# Fitting a nanobody to a ParE-like toxin domain

How does a binder cover a greasy surface that has charges beside it? This site on a bacterial ParE-like toxin domain-containing protein combines hydrophobic strands, a helix ending in leucines, and two lysines. Burying hydrocarbon releases water, while burying a polar group usually costs energy unless it finds a partner.

All structures and outcomes here are computed, and no experiment backs them.

Target sequence: MKHKTASSFWTCYQRLPLEIRNLADKNFKLLKTDPSYPSLQFKKVGKVWSVRVGSHYRAVATPIEGGFLWIWIGTHAQYDKLL

Starting nanobody (VHH): QVQLVESGGGLVQAGGSLRLSCAASGRVPFIFLMGWYRQAPGKQRELVAAIRFLDKIDYGDFVKGRFTISRGNAKNTVYLQMNSLSVEDTAVYYCAASPQFPPNLETVRESDYNYWGQGTQVTVSS

In silico complex, binder last:
């Protein structure tokens, strides 16, 4: 399963607190090995897929052939406005 | 390099319809935002319609339900269906696109677009 990362994701990622960047890195590694791990809440939401990053953050991907393109990361409040 | 190419402009009688198309080509990154702007001679460029990657749509106030933005099946293609055209709709119509998510998630501004097409003329005769 492919996981690709758009430049838009890195732009959002670089604005995150260091603690959240580290947690995102950890969760991304876990997602690659066990996408069903419960704390990830990796699930389809409308036309996109979402993964939890800590209690207040989410990352978003769009499906691509053979995997996912990660396009955004931010707070849950921002995520609600995104959708 | 990203190039936006508009098509579908032309001359139409008042009350008529036109469908504009815009396609992005080249090394196109993921596009968050595509939209249509217009500029009549001597006036400032103004929003016609914008569509975000999750299909949230914004229309300019003057549209009043007459125009519809939509995505095409082809990657990075948008359409503008324009109905009930009047002479006040005469302008050059520009396609615009952004690979960046707007800093203000609630509003879309003209400055949020990184790529602009050369424009297509729409002329509405009475």
């Amino acid at each position: 399963m492919k996981h690709k990362t758009a430049s838009s994701f890195w732009t959002c990622y670089q604005r995150l607190p260091l603690e959240i960047r580290n947690l995102a890195d950890k969760n991304f590694k876990l997602l690659k090995t066990d996408p069903s791990y419960p704390s990830l809440q990796f699930k389809k939401v409308g036309k996109v897929w979402s993964v939890r990053v800590g209690s207040h953050y989410r990352a978003v991907a769009t499906p691509i052939e053979g995997g996912f393109l990660w396009i955004w990361i931010g707070t849950h409040a921002q995520y609600d406005k995104l959708l | 390099q990203v190039q936006l190419v508009e098509s579908g402009g032309g001359l139409v009688q008042a009350g008529g319809s036109l469908r504009l198309s815009c396609a992005a080509s080249g090394r196109v990154p993921f596009i968050f935002l595509m939209g249509w702007y217009r500029q009549a001679p001597g006036k400032q460029r103004e929003l016609v319609a914008a569509i975000r990657f999750l299909d949230k749509i914004d229309y300019g106030d003057f549209v009043k339900g007459r125009f519809t933005i939509s995505r095409g099946n082809a990657k990075n293609t948008v359409y503008l269906q324009m109905n009930s055209l009047s002479v006040e709709d005469t302008a050059v119509y520009y396609c615009a696109a952004s690979p960046q998510f707007p800093p203000n998630l609630e509003t879309v501004r003209e400055s949020d677009y990184n790529y602009w097409g050369q424009g297509t003329q729409v002329t509405v005769s009475s």

Numbering runs sequentially along each chain, without an antibody scheme, and CDR1 to CDR3 are the binder's variable loops. Each variant makes one swap in the current lead, initially the starting nanobody.

## p.Asp55Gly

Binder Asp55, in CDR2, forms a salt bridge with target Lys47. Would glycine compromise the binder's hold?

Unlikely; the predicted hold tightens, and this variant becomes the current lead. Gly55 only grazes target Leu82 and Leu83, but its neighbours gain contacts: Phe53 with target Trp72, Leu54 with target Tyr79, and Lys56 with target Leu82 through a backbone hydrogen bond. Glycine's flexibility may let the loop settle closer, outweighing the lost bridge.

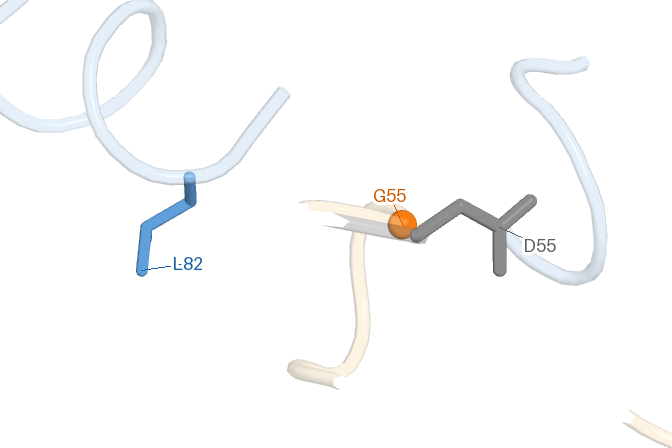
The p.Asp55Gly swap near target Leu82, with the old binder laid onto the new pose (old side chain gray, new residue orange, target blue). Throughout, dashed lines are the polar contacts of just the one model drawn; the text counts only contacts that most of the models share.

## p.Lys56Leu

In CDR2, binder Lys56 rests against target Leu82, and their backbones share a hydrogen bond. Would leucine make a stronger or a weaker candidate?

Far weaker, the prediction suggests. No reliable bound arrangement emerges, so new contacts cannot be read. Leucine has the same backbone groups, which implies that the lysine side chain matters too.

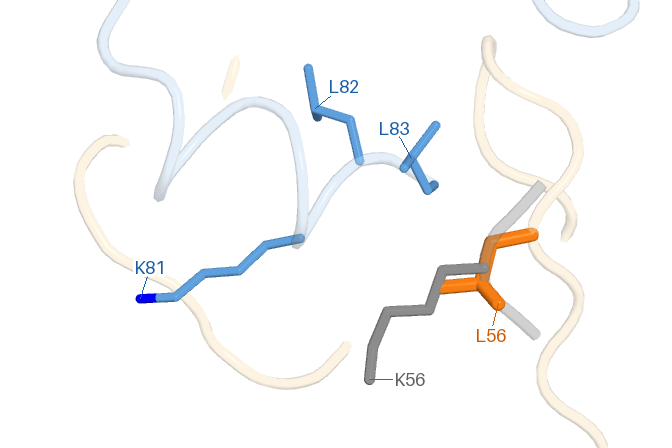
The p.Lys56Leu swap beside target Lys81, Leu82 and Leu83.

## p.Arg52Asn

Binder Arg52, also in CDR2, leans on target Leu82. Does asparagine leave the target bound more firmly than the current lead does?

No, much less firmly in the model, which cannot place the binder with confidence. Arginine's long hydrocarbon stem can lie against a leucine, and asparagine may be too short to do so.

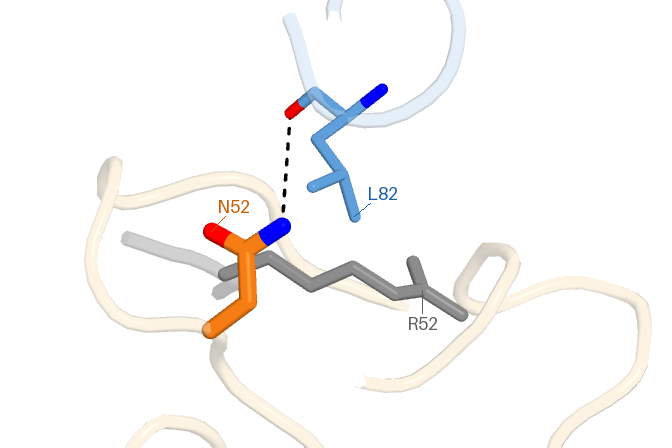
The p.Arg52Asn swap beside target Leu82.

## p.Phe30Val

Binder Phe30, in CDR1, covers target strand residues Thr62 and Ile71. Does valine tend to improve or spoil binding?

It spoils predicted binding badly, leaving no dependable complex. Valine is still hydrophobic, but probably lacks the reach and broad face of the ring.

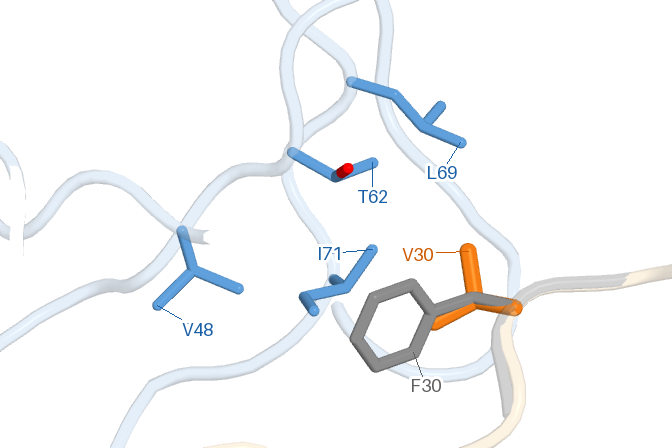
The p.Phe30Val variant laid onto the earlier pose, near target Val48, Thr62, Leu69 and Ile71.

## p.Phe30Asp

Aspartate puts a charge where binder Phe30 meets target Thr62 and Ile71. Would this variant bind more weakly than the current lead, or more strongly?

Far more weakly, by prediction, and its placement is uncertain. A carboxylate would likely shed water here without finding a compensating charge.

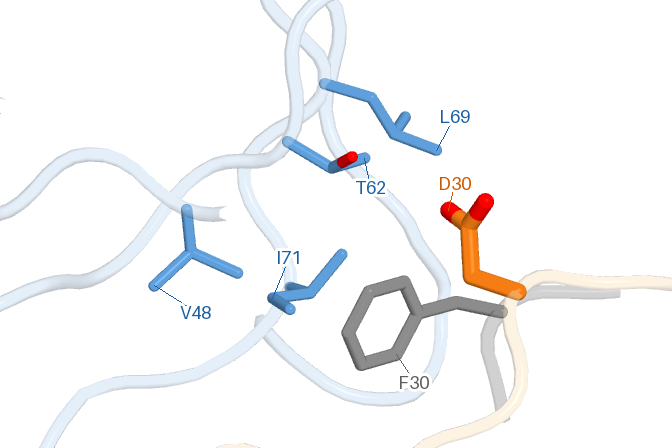
The p.Phe30Asp variant overlaid on the earlier pose, near target Val48, Thr62, Leu69 and Ile71.

## p.Leu54Gln

Binder Leu54, in CDR2, nestles against target Tyr79, Leu82 and Leu83. Would glutamine compromise the hold?

Yes, severely, according to the model, which finds no convincing fit. Glutamine is similar in size, so the likely trouble is its polar amide among hydrophobic side chains.

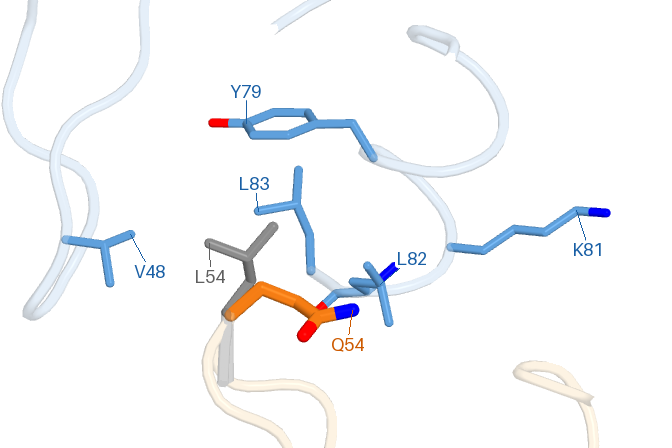
The p.Leu54Gln variant laid onto the earlier pose, with target residues including Tyr79, Leu82 and Leu83.

## p.Phe101Tyr

Binder Phe101, in CDR3, touches target Trp72 and Leu82. Would tyrosine make a stronger or a weaker candidate?

Neither; it seems about equivalent in the prediction, and the current lead stays. Tyr101 keeps both contacts, so the added hydroxyl apparently brings little cost or benefit.

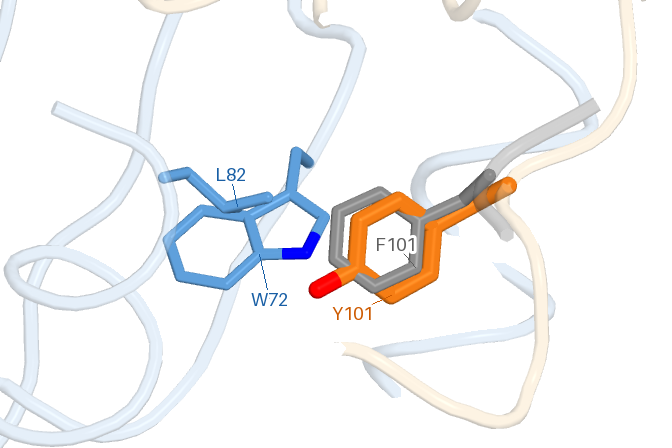
The p.Phe101Tyr swap beside target Trp72 and Leu82.

## p.Phe30Asn

Asparagine offers a neutral amide in place of the binder ring lying on target Thr62 and Ile71. Is the target then held more firmly?

No, the expected hold is far looser, with no trustworthy arrangement. Since asparagine fares like aspartate, charge alone is unlikely to explain the losses at this position.

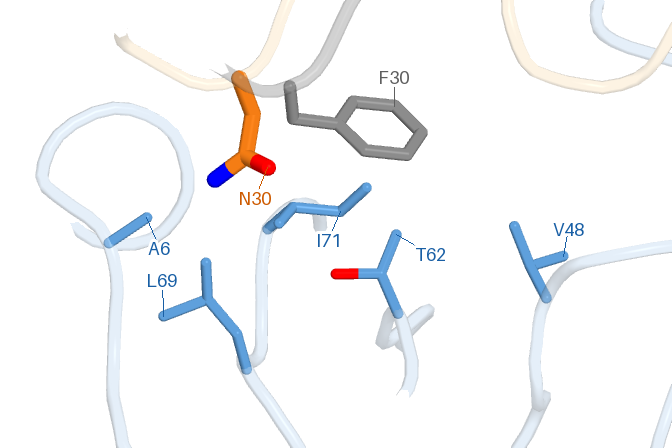
The p.Phe30Asn swap among target Ala6, Val48, Thr62, Leu69 and Ile71.

## p.Phe30His

Histidine keeps an aromatic ring where binder Phe30 contacts target Thr62 and Ile71. Does it improve or spoil binding?

It greatly spoils modelled binding, and the contacts become uncertain. Histidine's ring is smaller and more polar. Taken with valine, aspartate and asparagine, it suggests that this patch prefers bulk and hydrophobicity together.

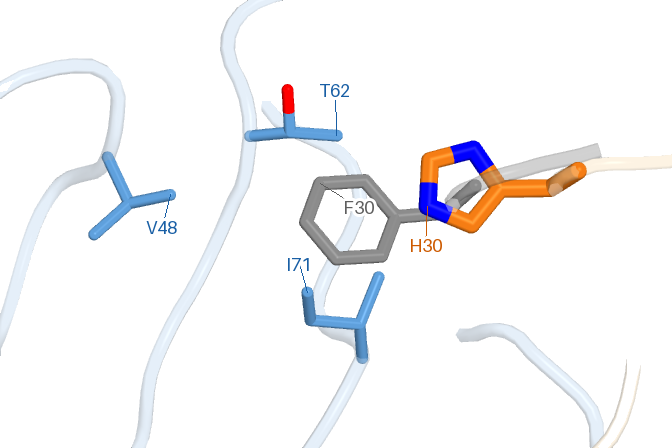
The p.Phe30His swap near target Val48, Thr62 and Ile71.

## p.Lys56Thr

Threonine puts a short polar branch in place of binder Lys56, the backbone partner of target Leu82. Would binding be weaker or stronger?

Much weaker, the computation indicates, with no clear docking position. Polarity alone apparently cannot replace lysine's length or positive charge.

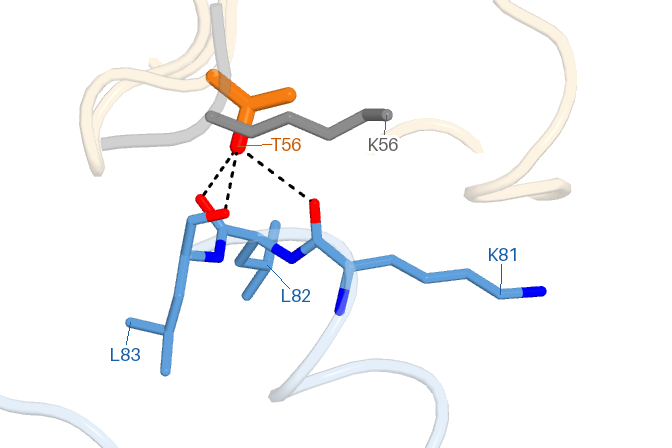
The p.Lys56Thr swap near target Lys81, Leu82 and Leu83.

## p.Leu105Glu

Binder Leu105, in CDR3, lies along target Gln78, Lys81 and Leu82. Would glutamate compromise the hold?

Yes, the predicted hold suffers greatly, and no credible complex results. Although glutamate could in principle pair with target Lys81, nonpolar cover for this helix is probably worth more.

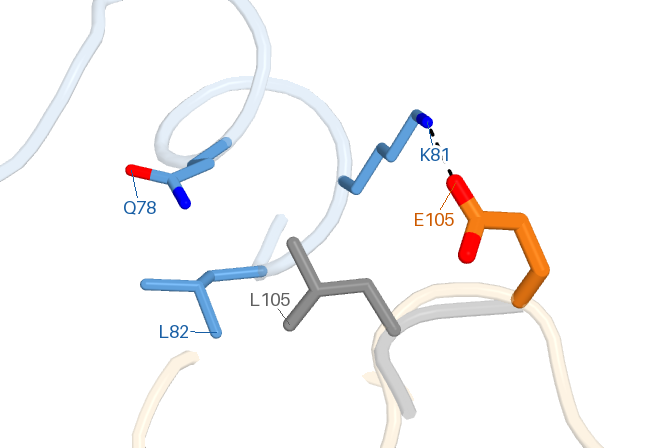
The p.Leu105Glu swap beside target Gln78, Lys81 and Leu82.

## p.Lys56Ile

Isoleucine brings a branched hydrocarbon to the spot where binder Lys56 meets target Leu82. Is this a stronger or a weaker candidate?

Far weaker, it seems, as the model gives it no assured placement. As with leucine, a greasy side chain does not appear to suit the position merely because a target leucine is nearby.

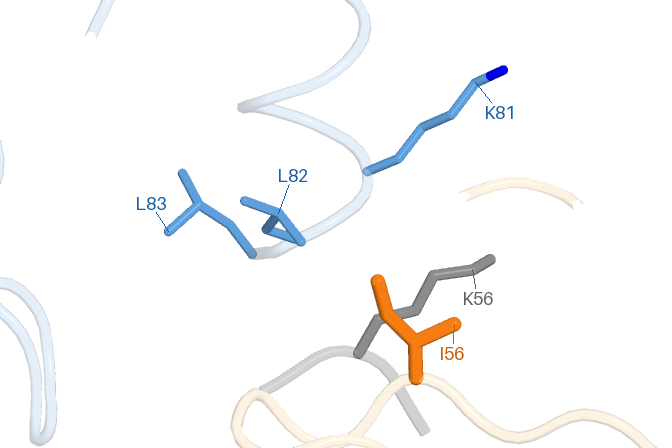
The p.Lys56Ile swap alongside target Lys81, Leu82 and Leu83.

## p.Lys56Glu

Glutamate reverses the charge of binder Lys56, next to target Leu82. Does that leave the target more firmly bound?

No, far less firmly by prediction, with the geometry unresolved. Leucine, threonine, isoleucine and glutamate all remove a long, positive side chain. That feature may support the loop or its approach to the target, though the contacts do not show how.

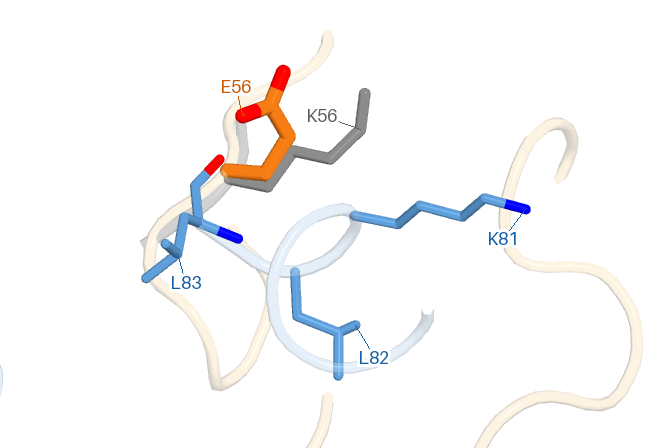
The p.Lys56Glu variant laid onto the earlier pose, beside target Lys81, Leu82 and Leu83.

## p.Glu106Gln

Binder Glu106, in CDR3, sits against target Lys81 and forms a salt bridge with it. Does glutamine improve or spoil binding?

It sharply spoils computed binding, leaving no reliable fit. Glutamine nearly preserves the shape while removing the charge, which points to the salt bridge as the important feature.

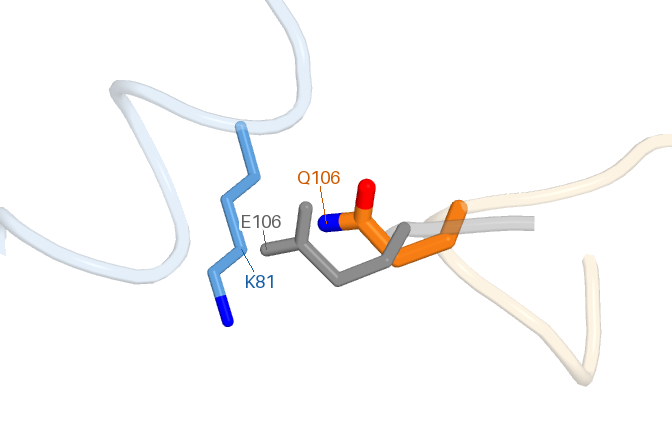
The p.Glu106Gln swap beside target Lys81.

## p.Phe101Ile

Isoleucine replaces the ring of binder Phe101, which contacts target Trp72 and Leu82. Would this variant bind more weakly or more strongly?

More strongly, the model suggests, and it becomes the current lead. Ile101 keeps the Trp72 contact and loses the one with Leu82, while binder framework residue Asn73 gains a hydrogen bond to target Lys47. The smaller hydrophobic side chain may let the whole binder seat differently.

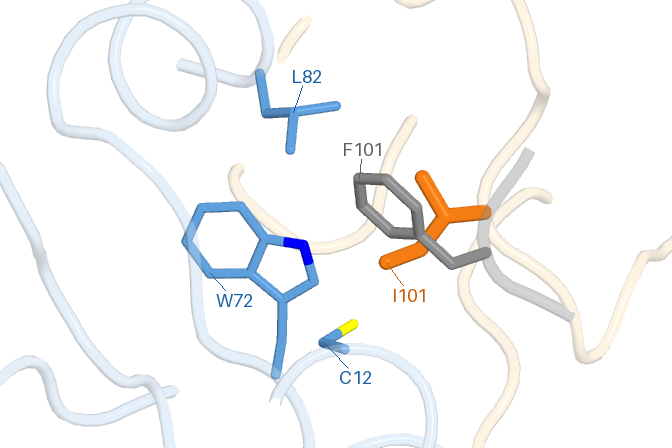
The p.Phe101Ile swap near target Cys12, Trp72 and Leu82.

## p.Pro29Asp

Binder Pro29, in CDR1, has no consistent contact with the target. Would aspartate compromise the hold?

Unlikely; the hold is predicted to tighten, and the swap is carried forward. Asp29 now rests on target Leu69. Leucine offers no charge to pair with, so the gain may come from freeing the backbone of proline's constraint.

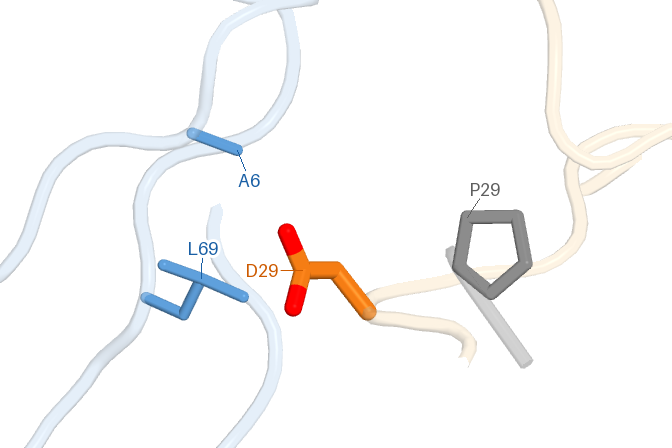
The p.Pro29Asp swap near target Ala6 and Leu69.

## p.Pro99Asp

Binder Pro99, in CDR3, makes no lasting contact with the target. Would aspartate here give a stronger or a weaker candidate?

Weaker, by prediction, so the current lead stands. Asp99 also stays clear of the target. Elsewhere, the backbone of binder Gly72 gains a hydrogen bond to target Lys47, while binder Phe53 loses touch with target Val60. This proline may help indirectly by shaping its loop.

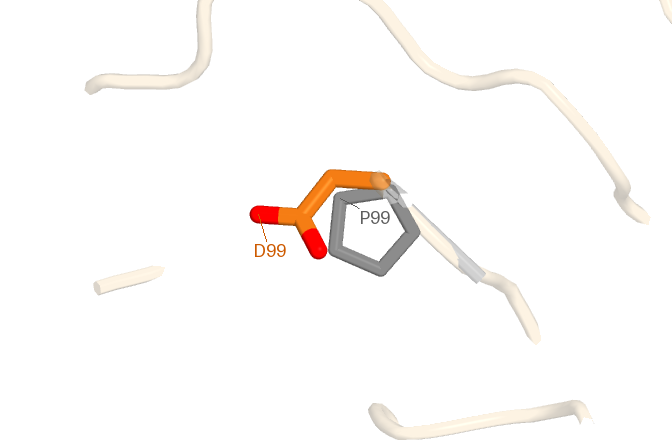
The p.Pro99Asp swap, with no target residue close enough to draw.

## What this target wants from a binder

The best design overall carries p.Asp55Gly, p.Phe101Ile and p.Pro29Asp. It ranks far above the start in predicted binding, and its modelled interface is moderately confident.

Its sequence: QVQLVESGGGLVQAGGSLRLSCAASGRVDFIFLMGWYRQAPGKQRELVAAIRFLGKIDYGDFVKGRFTISRGNAKNTVYLQMNSLSVEDTAVYYCAASPQIPPNLETVRESDYNYWGQGTQVTVSS

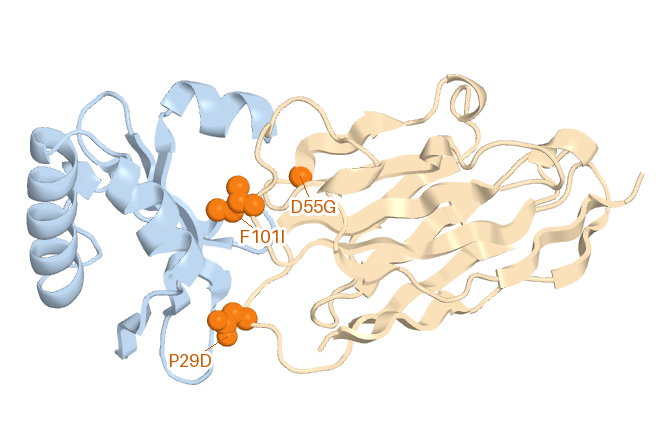
The final complex, with the target pale blue, the binder pale orange and side chains that differ from the start as orange spheres.

The predictions favor a hydrophobic centre. Binder Phe30 covers target Val48, Thr62 and Ile71, where a large nonpolar ring is preferred. Binder Leu54 meets target Val60, Tyr79, Leu82 and Leu83, and binder Leu105 also covers Leu82. At binder position 101, isoleucine against target Trp72 does better than either ring tried. Binder Phe32 and Phe53 add packing, though no swap tests them.

Around that centre, they favor long, positive side chains at binder Arg52 and Lys56, both against target Leu82, and a negative Glu106 facing target Lys81. Loop shape seems to matter too. Binder Gly55 ends up joining Lys56 in backbone hydrogen bonding to target Leu82, and aspartate is preferred to proline at binder position 29, while the reverse holds at 99.

The models argue against small or polar residues at binder position 30, polar replacements for Leu54 and Leu105, shortening Arg52 or Lys56, and neutralizing Glu106. Each salt bridge needs judging in its own setting: predicted binding falls when Glu106 is replaced, yet rises when Asp55 gives way to glycine.